Engineer: The target is a cupin from Rhizobiaceae, and the site is a mostly helical stretch near the end of its sequence. The binder is an antibody Fv, numbered sequentially along each chain.

Target: MASESQSIVLGPDGGRRYDMGAIQAVFKADGPETQGRFSISEWWVEARHEGPGAHKHDDNDEIFYVIEGAASILVGDAWHQMAKGSICVIPRGTMHDFRNASTSRMGLLNVFVGGPFEEMMPAIVDWYCDNPAKRLD

Starting binder: VH: EVQLQQSGAELVRAGSSVKMSCKASGYTFTDYNMNWVKQRPGQGLEWIGYIKPENGKTKYNEKFKGKTTLTVDKSSSTAYMQLRSLTSEDSAVYFCARLENEGPYRRLDYWGQGTTLTVSS VL: DIQMTQTTSSLSASLGDRVTISCRASQDVYRLLNWYQQKPDGTVSLLIYYASDLASGVPSRFSGSGSGTDYSLTISNLEQEDIATYFCQQYYIRPSTFGGGTKLEIK

A model of the two together, with the target as the first chain:
Amino acid sequence: MASESQSIVLGPDGGRRYDMGAIQAVFKADGPETQGRFSISEWWVEARHEGPGAHKHDDNDEIFYVIEGAASILVGDAWHQMAKGSICVIPRGTMHDFRNASTSRMGLLNVFVGGPFEEMMPAIVDWYCDNPAKRLD
Amino acid sequence: EVQLQQSGAELVRAGSSVKMSCKASGYTFTDYNMNWVKQRPGQGLEWIGYIKPENGKTKYNEKFKGKTTLTVDKSSSTAYMQLRSLTSEDSAVYFCARLENEGPYRRLDYWGQGTTLTVSS
Amino acid sequence: DIQMTQTTSSLSASLGDRVTISCRASQDVYRLLNWYQQKPDGTVSLLIYYASDLASGVPSRFSGSGSGTDYSLTISNLEQEDIATYFCQQYYIRPSTFGGGTKLEIK
């Protein structure tokens, strides 16, 4: 059937969008489309805003690549300043976070390797309704 | 240790209002949303809604909009629920419960002992 | 709204038995499903969250499983203190909803 080994080709406006206020996510590939191997998303954070807060995933590795602006990314105990074009690889079980300490919009490409993280997005959007991203000041 | 101490049982006439309380201790009150749950005999549990103590913002189950008002007093670490225009359908045990607020893994990790409301005609 | 169904409203078992309580959601809740215990005195406590994770202080004889729309709570080696009503709850999206409950009695 058509679900196996399908190519994914999207323009810049393609994907499933999730609005969390100062944070927006666009999922370009979901787990079911990759036979459960990974999901691909963009994460956009408005100037001077915190991200999701320090957390870890036991079932996913994560890859972050800076596609716009500059990011601050927590890996383990240390914050790293990452210019456009920078990458980090976060093994499962490692504490991480991201934030935008700059005066312009930040964009990250993210790859979740492992379980289908995108299934959590409706619950995450619902959570941000009560817990707006905090400003950095 | 986390504790949620609710006010005592209420016997009230139909058509009136009642306000019950839930006093929290053992944690930072403003860090967790306070949820309220209704239990009628034989009907199980119904989620009423919650209040965010930091700023007083609320979310209600649509079934309870217009019936219920949730408030907090941060200085006393106390949440309140007011029910108005009481009918026999409002007779129930009402629980407050703390929402564990760690991302999407939402759960009610500590519950008060419940307040029994009896509405007489 | 997501409807949660526990088709068994009452269950009898003997001490030491293995008991399984079922819960079905009207749509996928992506393992964002919790289990609560209500003792006969009315006391409610959290047992399981995220379908299978034990809450702090809960005995290991309790376990949860399931995915999609079908979930279960298992109690192994049933003890007298396990006399209670058990409720499932989804908190995937608002409004959060509960199953009708399963009352467990010991023969």

Analyst: All structures and outcomes here are a model's predictions, and real binding may differ.

Engineer: Call the best design so far the template. What happens with heavy-chain N101→D in CDR-H3 plus light-chain L32→F in CDR-L1?

Analyst: The starting binder has no reliable placement, so its contacts are unknown. The mutant outperforms it in silico and becomes the template. The D101 backbone hydrogen-bonds to target W127, and D101 also bonds to target N131, while F32 rests against target M120 and A123. Either substitution could be responsible.

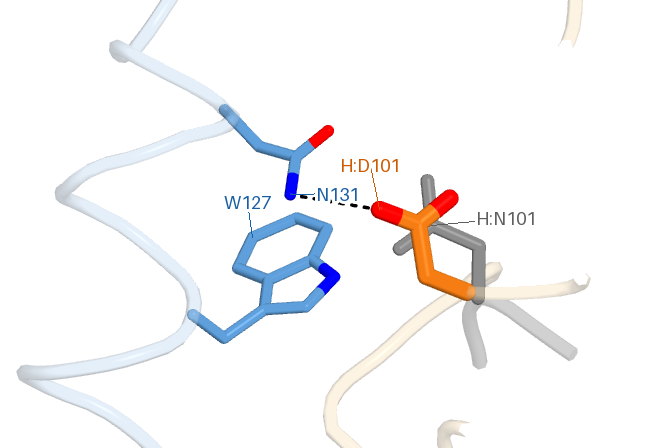
Heavy-chain N101→D, with the old side chain gray, the new one orange, and target W127 and N131 blue. Each close-up shows one of several predicted models, with close polar atoms joined by dashes; some don't hold up in repeat predictions, and the text doesn't count them.

Engineer: What about light-chain R94→Q in CDR-L3?

Analyst: R94 lies against target D126 and forms a salt bridge with it. Glutamine underperforms in silico. The binder's placement becomes uncertain, plausibly because a neutral amide cannot replace the charge pairing.

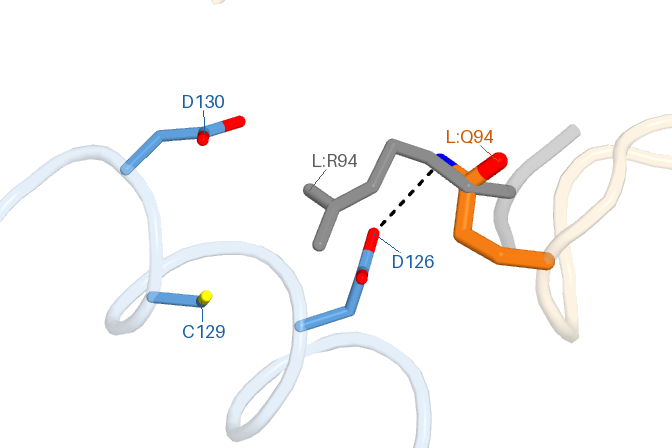
Light-chain R94→Q beside target D126, C129 and D130.

Engineer: And light-chain R94→K, at that same contact with target D126?

Analyst: This mutant far outperforms the template in silico and replaces it. K94 forms salt bridges with target D126 and D130, plus backbone-mediated hydrogen bonds with D126. The slimmer cation may fit better here. Elsewhere, light-chain I93 meets target D126 and heavy-chain K52 bonds to target N131, while heavy-chain D101 loses the bonds described earlier.

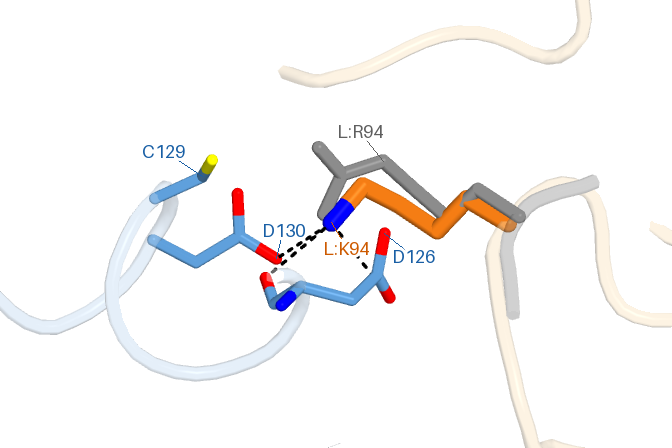
Light-chain R94→K beside target D126, C129 and D130.

Engineer: How does heavy-chain K52→T in CDR-H2 fare?

Analyst: K52 hydrogen-bonds to target N131 and the backbone of target D130. In silico, threonine underperforms by a wide margin. It makes no consistent contact, probably being too short to reach.

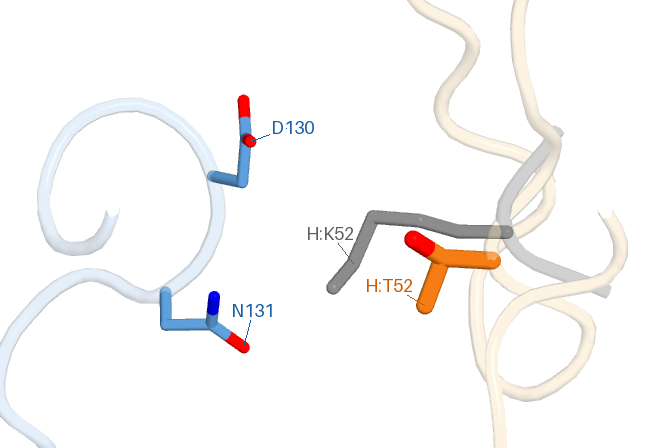
Heavy-chain K52→T with target D130 and N131.

Engineer: Suppose heavy-chain K52→E comes with light-chain Y92→F in CDR-L3.

Analyst: K52 has those same bonds, while Y92 sits against target P122 and A123 and hydrogen-bonds to the backbone of target E119. The pair greatly underperforms in silico. E52 only grazes target D130, and F92 keeps the packing without the bond. Charge repulsion, the missing hydroxyl or both may be to blame.

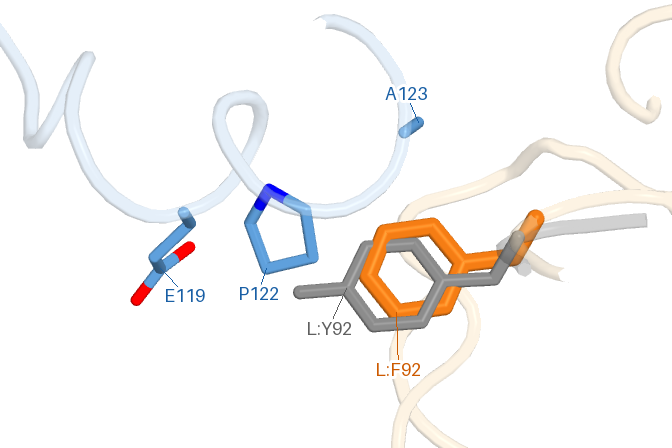
Light-chain Y92→F with target E119, P122 and A123.

Engineer: What does heavy-chain D101→S do?

Analyst: In this template, D101 hydrogen-bonds to target W127. The mutant comes out about level in silico, so aspartate stays. Serine also bonds to W127, suggesting that the negative charge is dispensable.

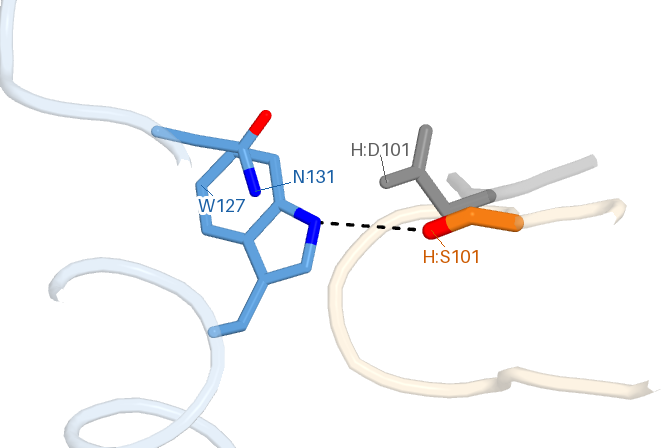
Heavy-chain D101→S near target W127 and N131.

Engineer: And light-chain K94→Y?

Analyst: K94 pairs with target D126 and D130. Tyrosine underperforms severely in silico, leaving no dependable pose. As with glutamine, the likely problem is removing a positive charge from an acidic patch.

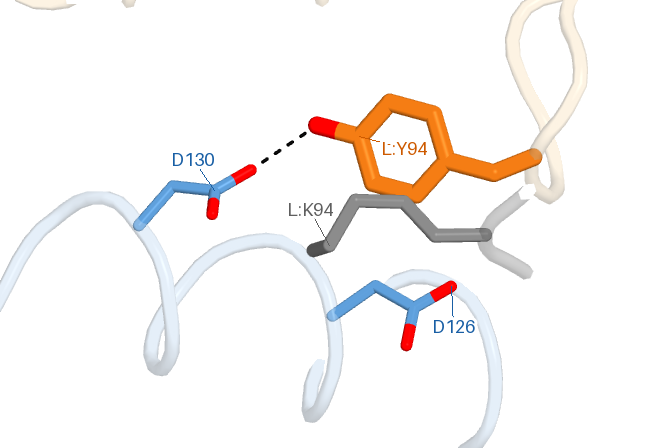
Light-chain K94→Y near target D126 and D130.

Engineer: How about heavy-chain G103→Q in CDR-H3 together with light-chain Y92→W?

Analyst: The G103 backbone hydrogen-bonds to target W127, and Y92 engages target E119, P122 and A123. This combination underperforms heavily in silico, and its placement is unresolved. Glutamine might restrict the loop, or tryptophan might crowd the helix, but their effects cannot be separated.

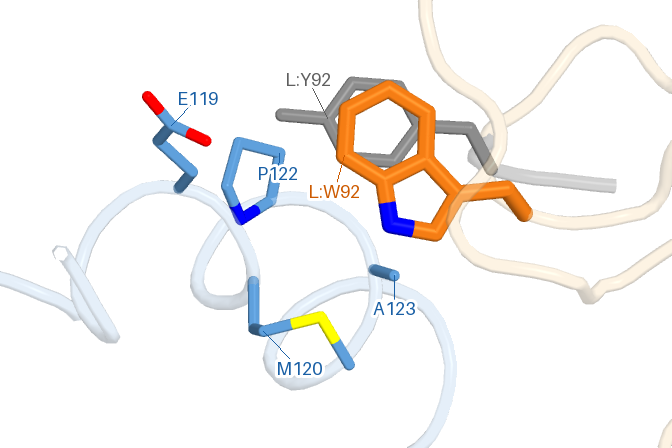
Light-chain Y92→W with target E119, M120, P122 and A123.

Engineer: What follows from heavy-chain R106→P in CDR-H3?

Analyst: R106 lies along target D126 and W127, forming a salt bridge with the aspartate. The mutant far underperforms the template in silico. No trustworthy pose emerges, perhaps because proline removes the charge and constrains the backbone.

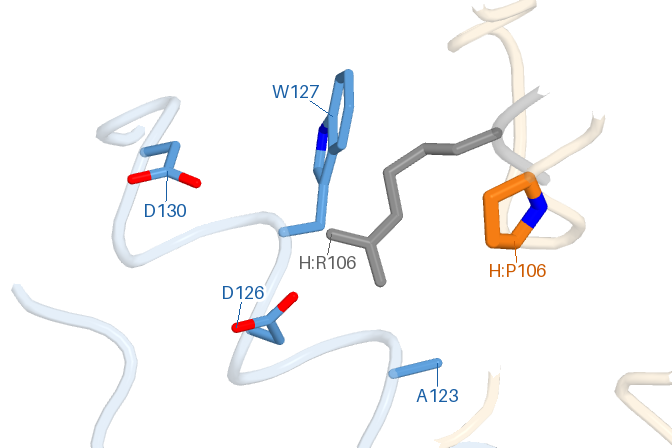
Heavy-chain R106→P with target A123, D126, W127 and D130.

Engineer: Heavy-chain K52 bonds to target D130 and N131. What does K52→R give?

Analyst: It underperforms in silico. Arginine only brushes those residues, although heavy-chain D101 regains its backbone bond to target W127. Charge alone seems insufficient, and lysine's compact tip may suit the geometry.

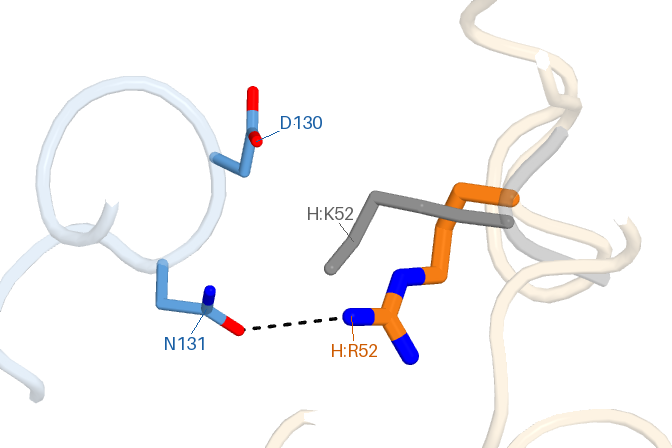
Heavy-chain K52→R beside target D130 and N131.

Engineer: And light-chain I93→F in CDR-L3?

Analyst: I93 nestles against target P122 and D126. In silico, phenylalanine underperforms. It holds no lasting contact, and light-chain Y92, light-chain K94 and heavy-chain K52 lose interactions, though heavy-chain D101 gains hydrogen bonds. The larger ring may shift the binder.

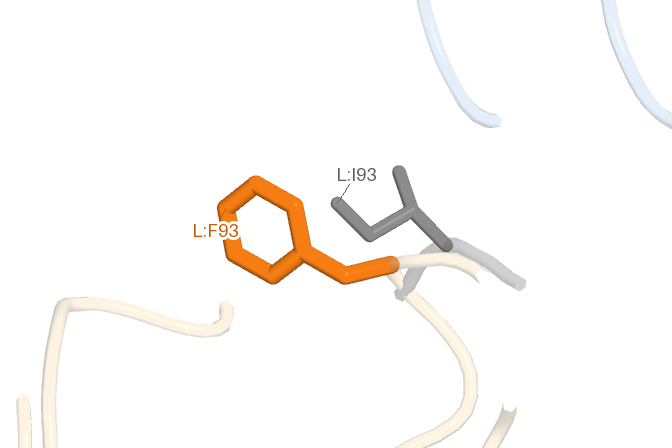
Light-chain I93→F, with the old binder laid onto the new pose.

Engineer: What about heavy-chain Y50→F in CDR-H2?

Analyst: Y50 touches target D130 and hydrogen-bonds to it. The mutant outperforms the template in silico and takes its place. F50 keeps the packing, and heavy-chain K59 gains a salt bridge with D130. Removing the hydroxyl may free that carboxylate for a charged partner.

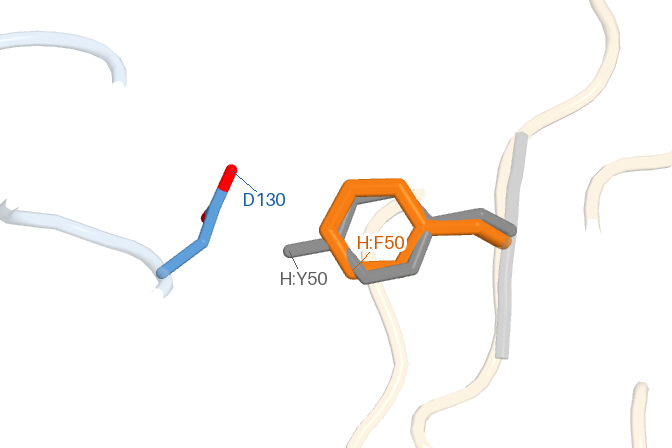
Heavy-chain Y50→F beside target D130.

Engineer: How does heavy-chain P104→L in CDR-H3 compare?

Analyst: P104 rests on target A123 and I124. Leucine underperforms in silico. It reaches target P52, I124 and W127, and heavy-chain D101 and R106 gain polar contacts. However, heavy-chain G103 loses its bond to target W127, and heavy-chain Y105 leaves target M120. Proline probably holds the loop in a useful shape.

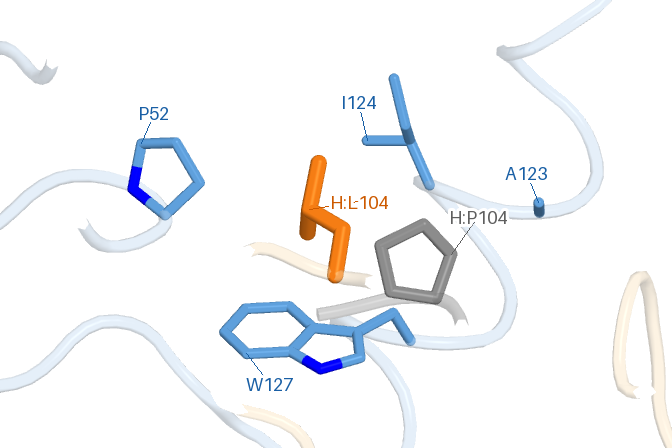
Heavy-chain P104→L among target P52, A123, I124 and W127.

Engineer: And heavy-chain R106→K, where arginine meets target D126 and W127?

Analyst: That mutant underperforms sharply in silico. Lysine still touches W127 and forms salt bridges with target D126 and D130, so its own contacts hardly explain the drop. Losses elsewhere may matter: heavy-chain K59 releases D130, while light-chain I93 packing and the light-chain K94 backbone bond to D126 disappear.

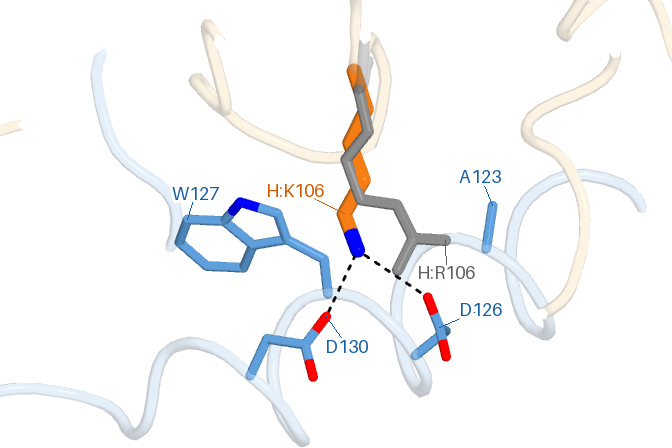
Heavy-chain R106→K with target A123, D126, W127 and D130.

Engineer: What happens with light-chain Y91→S in CDR-L3?

Analyst: Y91 only skims target D126. Serine underperforms in silico. It has no stable target contact, while heavy-chain D101 gains a bond to target N131. The contacts leave this result unexplained, though the ring may support neighbouring loops.

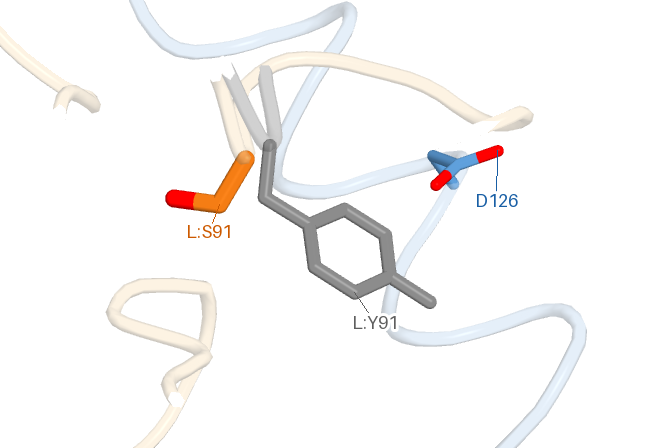
Light-chain Y91→S near target D126.

Engineer: Which design is best overall?

Analyst: The one carrying heavy-chain Y50→F and N101→D with light-chain L32→F and R94→K. It far outperforms the start in silico, with a confidently predicted interface.

Final binder: VH: EVQLQQSGAELVRAGSSVKMSCKASGYTFTDYNMNWVKQRPGQGLEWIGFIKPENGKTKYNEKFKGKTTLTVDKSSSTAYMQLRSLTSEDSAVYFCARLEDEGPYRRLDYWGQGTTLTVSS VL: DIQMTQTTSSLSASLGDRVTISCRASQDVYRFLNWYQQKPDGTVSLLIYYASDLASGVPSRFSGSGSGTDYSLTISNLEQEDIATYFCQQYYIKPSTFGGGTKLEIK

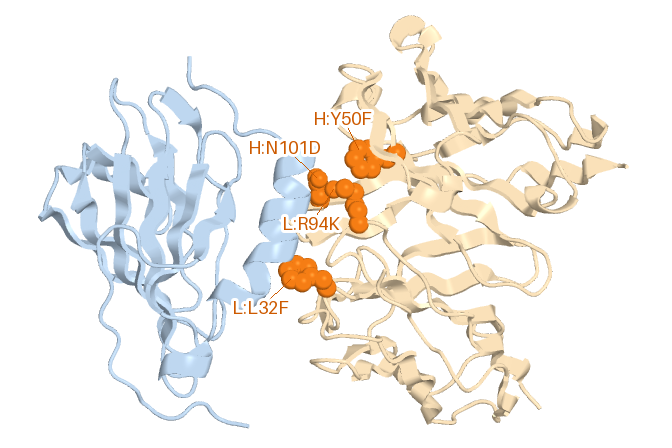
The final complex, with the target pale blue, the binder pale orange and the substituted side chains as orange spheres.

Engineer: So what does this target want from a binder?

Analyst: The predictions favor particular cations around target D126, D130 and N131: lysine at light-chain 94 and heavy-chain 52, and arginine at heavy-chain 106. Phenylalanine at heavy-chain 50 appears to let heavy-chain K59 join them.

Along target E119 to I124, they favor ring and aliphatic packing from light-chain Y30, F32, Y92 and I93 and heavy-chain P104 and Y105. Target W127 takes hydrogen bonds from the heavy-chain G103 backbone and a small polar residue at heavy-chain 101.

They argue against removing those positive charges, treating lysine and arginine as interchangeable, enlarging light-chain I93 or heavy-chain P104, and trimming light-chain Y91 just because it makes little contact.